Designing a minibinder against antibiotic biosynthesis monooxygenase from Pseudoxanthomonas

Target sequence: MNSSYGYGLATKARALPGKHELLVEALEEVTRLVFNVPGCLSYVVSTVPAEPDAVFITEFWDHPDSQRSAFAMAGIYEVALRFHALSTDIEQHELRPLAS

Starting binder: MLEELKKILEKIKGMDKDEAFEARKKAVDILKNFIEENYGKNKEEKAKMGEVLIEIKEVYKERFGISPSEEALRRQ

The two are predicted to dock like this:
Amino acid sequence: MNSSYGYGLATKARALPGKHELLVEALEEVTRLVFNVPGCLSYVVSTVPAEPDAVFITEFWDHPDSQRSAFAMAGIYEVALRFHALSTDIEQHELRPLAS
Amino acid sequence: MLEELKKILEKIKGMDKDEAFEARKKAVDILKNFIEENYGKNKEEKAKMGEVLIEIKEVYKERFGISPSEEALRRQ
Repeated sequence: MNSSYGYGLATKARALPGKHELLVEALEEVTRLVFNVPGCLSYVVSTVPAEPDAVFITEFWDHPDSQRSAFAMAGIYEVALRFHALSTDIEQHELRPLAS
Repeated sequence: MLEELKKILEKIKGMDKDEAFEARKKAVDILKNFIEENYGKNKEEKAKMGEVLIEIKEVYKERFGISPSEEALRRQ
């Protein structure tokens, strides 16, 4: 009852050689598309200073079903597919926000 | 299949909006099936296919003023 985030997901990935700019563009597009999706609480894409080709995505949703539904939408799915095509070494971790 | 995606890219340049929307859905399906079939393998080919899909998106957006992803969300 003291958390506004029901479901978190942290994703780290690396751009394939020469694809960093294209990967970032795909992630910026996903960010714009999910901004107004019901249940999306935050969606933040970051670079990793120590790893130039890495990207780190932190997302929080009110429920895992909301995230699943959003990424099943044809428009969002297509961009996520392009992210997948341009990247490697994808690691994902489910997050559970701690109470404050 | 990369060659099939390249054929779609060339055809979409002459299609009307509804034809182009459907053709790019085929391109999305081709890449989806390739990734599923080749999990963790064929990274170079996967990336080339992703780039063709980006070119398809850019041609669509240039011709119709909206990205196919945005168009798909509007139609839902």

All structures and binding effects here are computed rather than measured, so they may be mistaken.

1. What does E51N do to the starting binder, our first template? In the binder's third helix, Glu51 forms a salt bridge with target Lys19 and lies against Lys19 and Leu22. Prediction: The substitution is computed to be strongly unfavorable. Asn51 only grazes Lys19, probably because it lacks both the charge and the reach of glutamate.

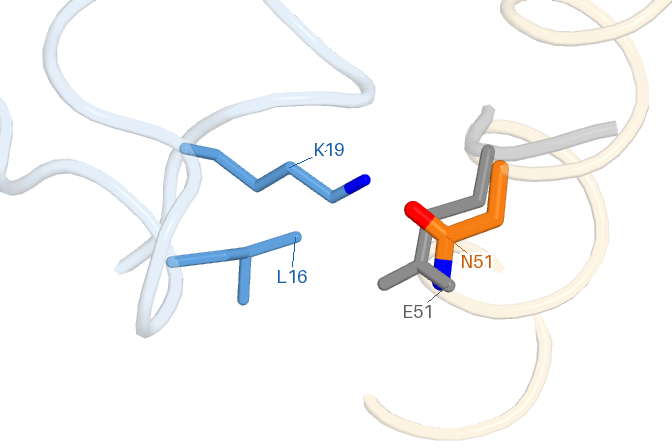
E51N near target Leu16 and Lys19, with the old binder overlaid on the new pose, the old side chain gray, the new one orange and target residues blue. Each close-up shows one of several predicted models, with close polar atoms joined by dashes; the discussion ignores those that don't recur across predictions.

2. How does L73M fare in the binder's fourth helix? Leu73 rests against target Leu33, Met73, Gly75 and Ile76. Prediction: The computed effect is about neutral, and the template stays. The new methionine loses Leu33 but keeps the other three partners, suggesting that this patch accepts more than one hydrophobic shape.

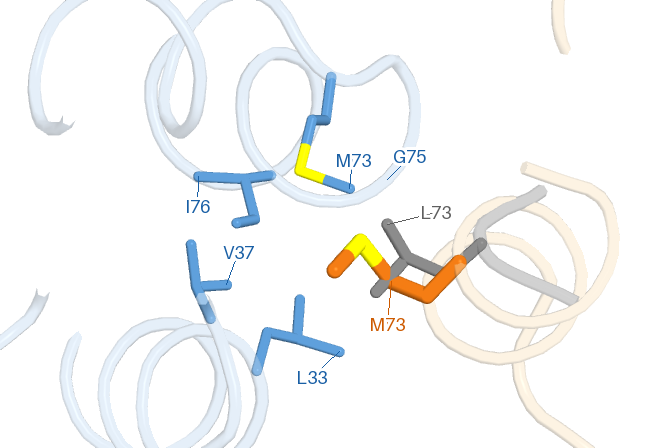
L73M with target Leu33, Val37, Met73, Gly75 and Ile76.

3. What follows from L31Y in the binder's second helix? Leu31 makes nonpolar contacts with target Leu81 and Ala85. Prediction: This candidate is computed to be highly unfavorable. It has no reliable docking arrangement, so its contacts cannot be read, but the aromatic ring may be too bulky for the site.

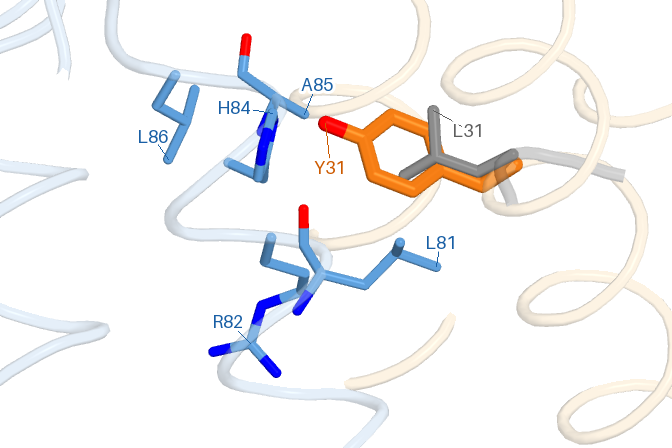
L31Y overlaid on the earlier pose, with target Leu81, Arg82, His84, Ala85 and Leu86.

4. What about L31N, which places a small amide where the binder's leucine meets target Leu81 and Ala85? Prediction: Here too the computed result is strongly unfavorable, with no dependable placement on the target. Bulk cannot explain this case. A polar group is probably a poor partner for these nonpolar side chains.

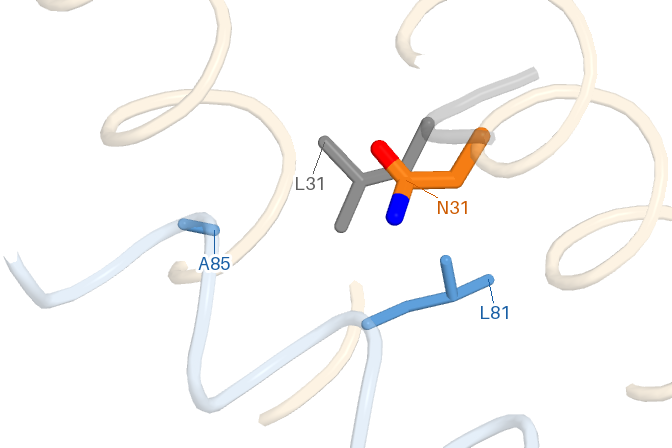
L31N with target Leu81 and Ala85.

5. Does side-chain branching matter in I35L? Ile35, in the binder's second helix, touches target Leu81, His84 and Ala85. Prediction: The candidate is computed to be roughly level with the template and is not adopted. Leu35 keeps Leu81 and Ala85 but gives up His84. Binder Lys46 and Ala47 pick up contacts with target Leu16 and Lys19, respectively, which may offset the loss.

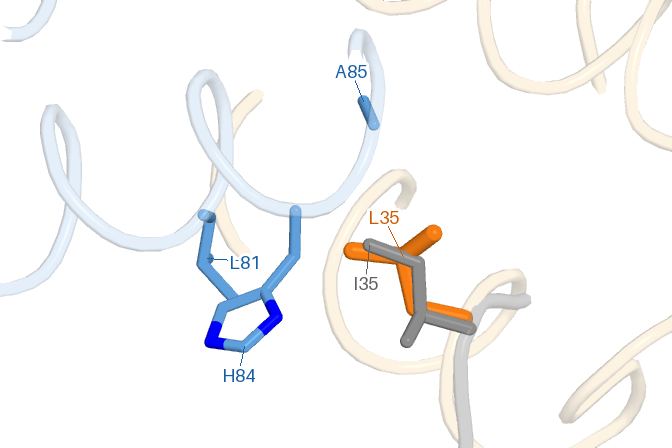
I35L with target Leu81, His84 and Ala85.

6. What is the effect of the charge reversal E37K? Glu37, in the binder's second helix, has no persistent contact with the target. Prediction: Computed binding is essentially unchanged, so the template stands. Lys37 finds no steady partner either, which likely explains why the charge matters so little.

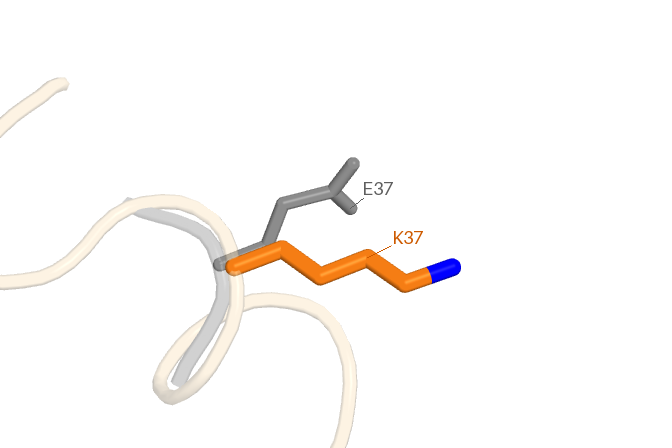
E37K, with no target residue near enough to be drawn.

7. How does E51D compare with the template? It keeps the negative charge but shortens the binder side chain that pairs with target Lys19 and touches Leu22. Prediction: The shortening is computed to be very unfavorable, and the binder's placement becomes uncertain. Taken with the asparagine result, this suggests that charge alone is insufficient and that glutamate's length matters.

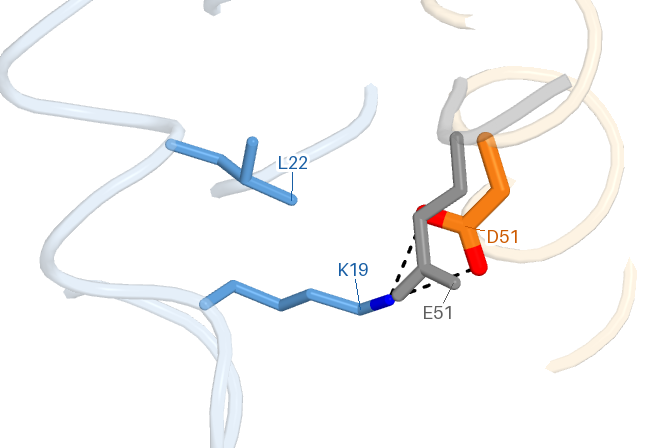
E51D with target Lys19 and Leu22.

8. What happens with K46E, a charge reversal in the binder's third helix? Lys46 hydrogen-bonds to the backbone of target His84 and Ser87 and leans on Ala85. Prediction: The substitution is computed to be favorable, and this candidate becomes the template. Glu46 hydrogen-bonds to His84 and keeps Ala85, while binder Lys43 takes over the two backbone bonds. This fuller polar network seems to outweigh some packing lost by binder Leu31 and Ile35.

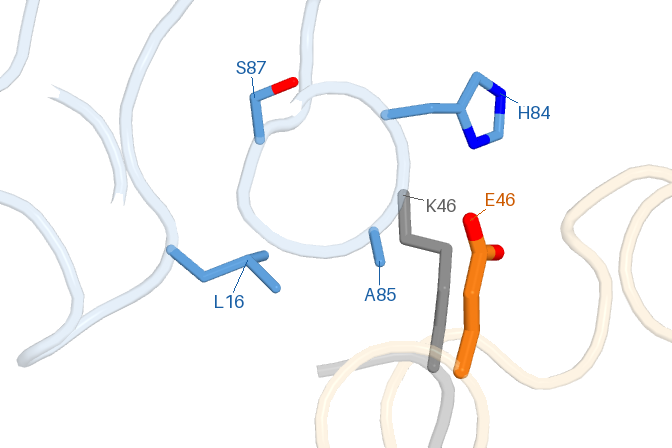
K46E with target Leu16, His84, Ala85 and Ser87.

9. What does R24W do in the binder's second helix? Arg24 forms a salt bridge with target Glu78. Prediction: The exchange is computed to be favorable and joins K46E in the template. Trp24 lies against target Ala74, Gly75 and Glu78, and binder Leu53 and Lys57 now touch Glu78 too. Alanine and glycine leave room for a broad ring, whose packing plausibly repays the lost salt bridge.

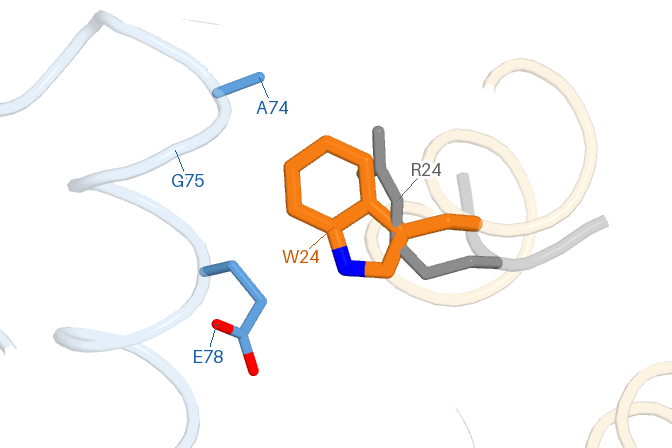
R24W with target Ala74, Gly75 and Glu78.

10. How does I35L behave in the updated template? Binder Ile35 now contacts target Leu81 and His84. Prediction: This time the computed effect is unfavorable. Leu35 trades His84 for Ala85, and the hydrogen bond from binder Glu46 to His84 disappears. Isoleucine may support that bond, which was absent when the same substitution was neutral. A substitution's effect can depend on its neighbors.

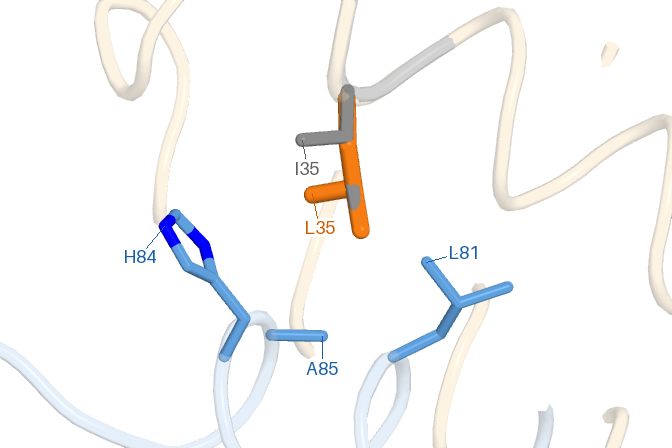
I35L in the updated template, with target Leu81, His84 and Ala85.

11. What comes of K43E in the binder's third helix? Lys43 touches target Leu16 and hydrogen-bonds to the backbone of His84 and Ser87. Prediction: This reversal is computed to be strongly unfavorable. Glu43 keeps Leu16 and bonds to target Thr88, but both backbone bonds are gone. The likely reason is that a carboxylate cannot donate hydrogen bonds to backbone carbonyls as lysine can.

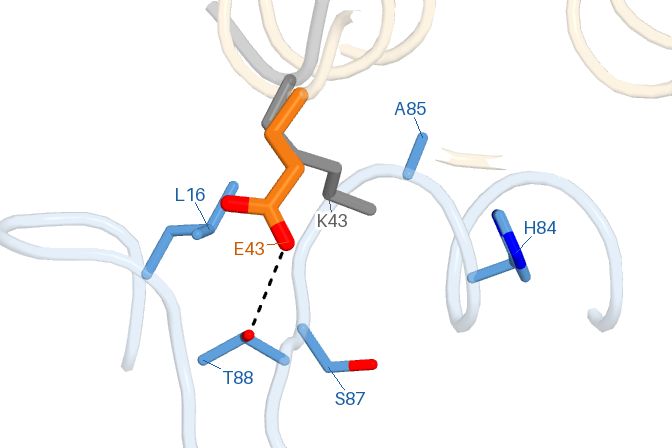
K43E with target Leu16, His84, Ala85, Ser87 and Thr88.

12. What does the hydrophobic substitution K32L bring to the binder's second helix? Lys32 lies along target Tyr77 and Leu81. Prediction: The computed outcome is very unfavorable. The binder docks differently, with Leu32 against target Arg68 and Phe71. Lysine's long, flexible stem and charged tip may help specify the original arrangement in a way leucine cannot.

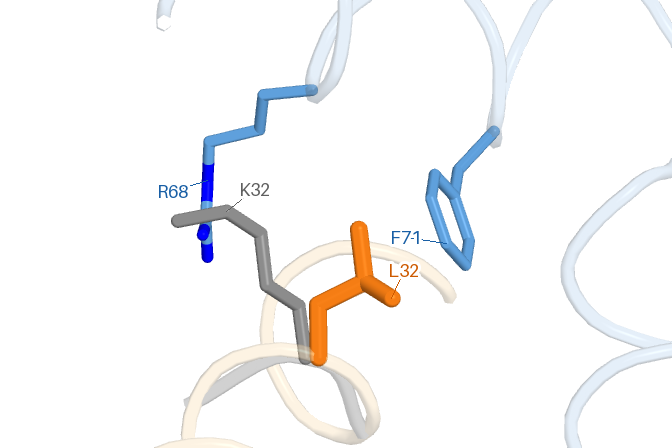
K32L with target Arg68 and Phe71, the old binder overlaid on the new pose.

13. What if L31G removes a side chain altogether? In the current template, binder Leu31 touches target Leu81. Prediction: Its removal is computed to be unfavorable. Gly31 hardly reaches Leu81, while binder Val28 loses target Tyr77 and binder Leu53 loses Glu78. Together, the tyrosine, asparagine and glycine results point to a need for a medium-sized hydrophobic side chain.

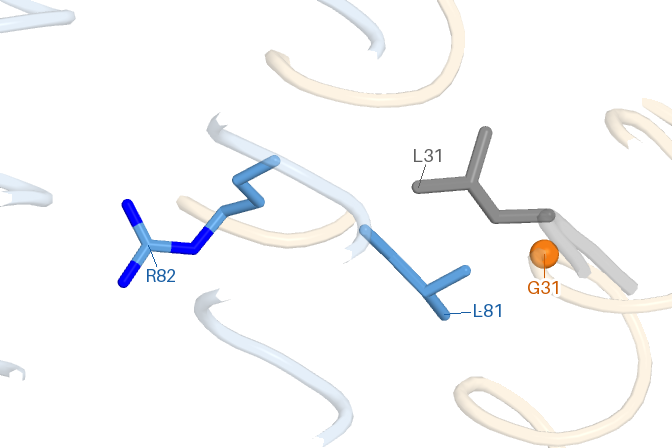
L31G with target Leu81 and Arg82.

14. How does K32F fare, putting an aromatic ring where the binder's lysine meets target Tyr77 and Leu81? Prediction: It is computed to be highly unfavorable, and no trustworthy pose emerges. There are no contacts to explain the result, but with leucine it suggests that a nonpolar neighborhood does not always call for a wholly nonpolar residue.

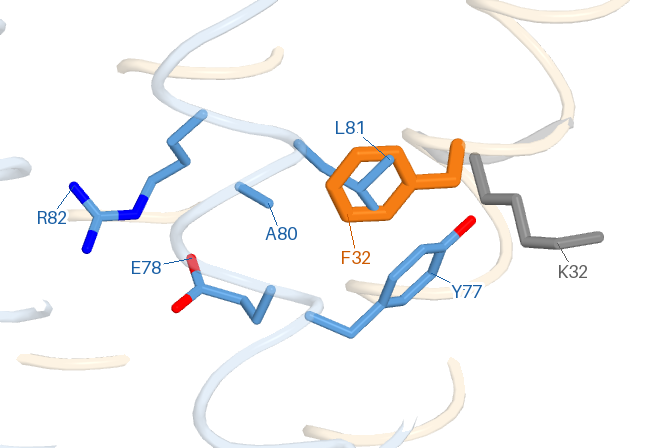
K32F overlaid on the earlier pose, with target Tyr77, Glu78, Ala80, Leu81 and Arg82.

15. What does trimming the side chain with E46A do? Binder Glu46 hydrogen-bonds to target His84 and the backbone of Ala85, and also rests on Ala85. Prediction: The trimmed candidate is computed to be unfavorable. Ala46 makes neither bond and only brushes Ala85, and binder Ile35 loses His84. Glutamate's earlier advantage therefore seems to involve its own interactions, beyond simply removing a lysine.

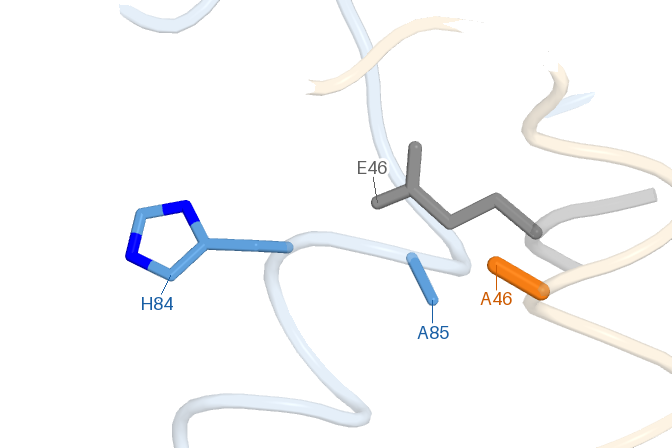
E46A with target His84 and Ala85.

16. Does the one-carbon difference in I54V matter? Ile54, in the binder's third helix, sits against target Arg82. Prediction: The smaller residue is computed to be unfavorable. Val54 still touches Arg82, although binder Val28 loses target Tyr77. These contacts do not clearly explain the result, though valine may fill the space less well.

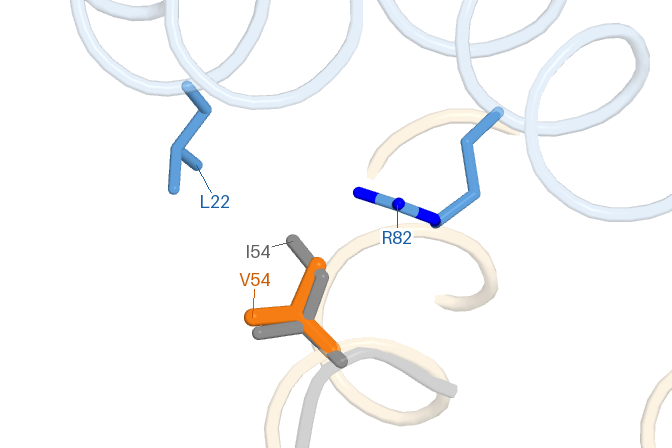
I54V with target Leu22 and Arg82.

17. What does adding a methyl group through G50A do? Gly50, in the binder's third helix, makes only a glancing contact with target Arg82. Prediction: The addition is computed to be favorable and is carried into the template. Ala50 nestles against target Arg82 and Leu86, although binder Ile35 loses Leu81. The methyl probably fills a small gap, and alanine also tends to stabilize helices better than glycine.

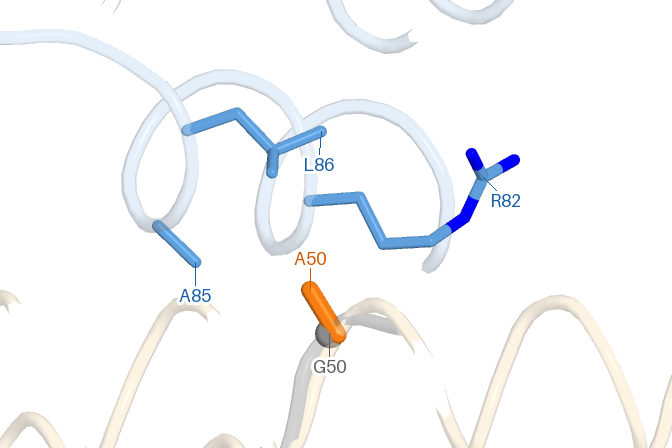
G50A with target Arg82, Ala85 and Leu86.

18. What is the balance for K57V in the binder's third helix? Lys57 forms salt bridges with target Glu29 and Glu78 and lies against Glu78, but is also near the like-charged Arg82. Prediction: On balance, the computed effect is unfavorable. Val57 scarcely contacts Glu78, and binder Leu53 loses Arg82. The two salt bridges appear to be worth more than relief from the repulsion.

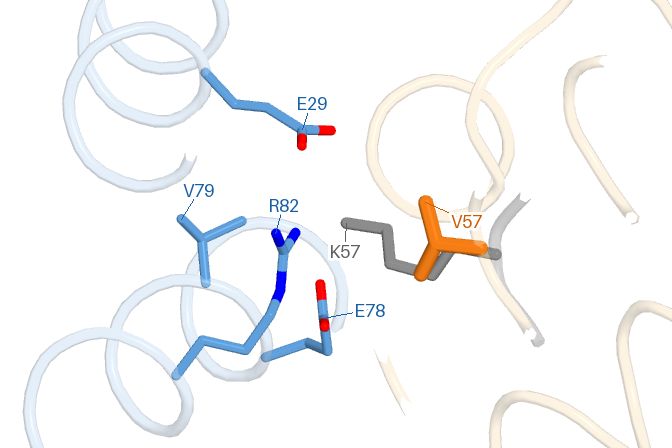
K57V with target Glu29, Glu78, Val79 and Arg82.

The best design is candidate 17, which combines R24W, K46E and G50A. It is computed to be much more favorable than the starting binder, and its interface is predicted with confidence.

Final binder: MLEELKKILEKIKGMDKDEAFEAWKKAVDILKNFIEENYGKNKEEEAKMAEVLIEIKEVYKERFGISPSEEALRRQ

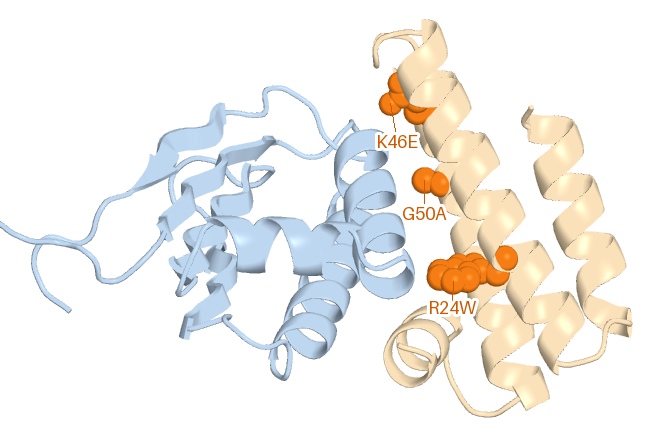
The whole final complex, with the target pale blue, the binder pale orange and the side chains that differ from the start as orange spheres.

What does this target want from a binder? Along the target helix running from Ala74 to Leu86, the predictions favor closely fitted packing: a broad ring at binder position 24, leucine at 31, lysine's long stem at 32, alanine at 50 and isoleucine at 54. Isoleucine is also preferred at 35 once Glu46 is present, while either leucine or methionine serves at 73. Binder Val28, Leu53 and Ser69 make further contacts but are untested.

Around this packing, the predictions favor long charged side chains. Binder Lys43 bonds to the backbone of target His84 and Ser87, Glu46 bonds to His84, Glu51 pairs with Lys19, and Lys57 bridges Glu29 and Glu78. They disfavor shortening residues 46, 51, 54 or 57, reversing the charge at 43, putting leucine or phenylalanine at 32, and replacing Leu31 with an aromatic, polar or minimal residue.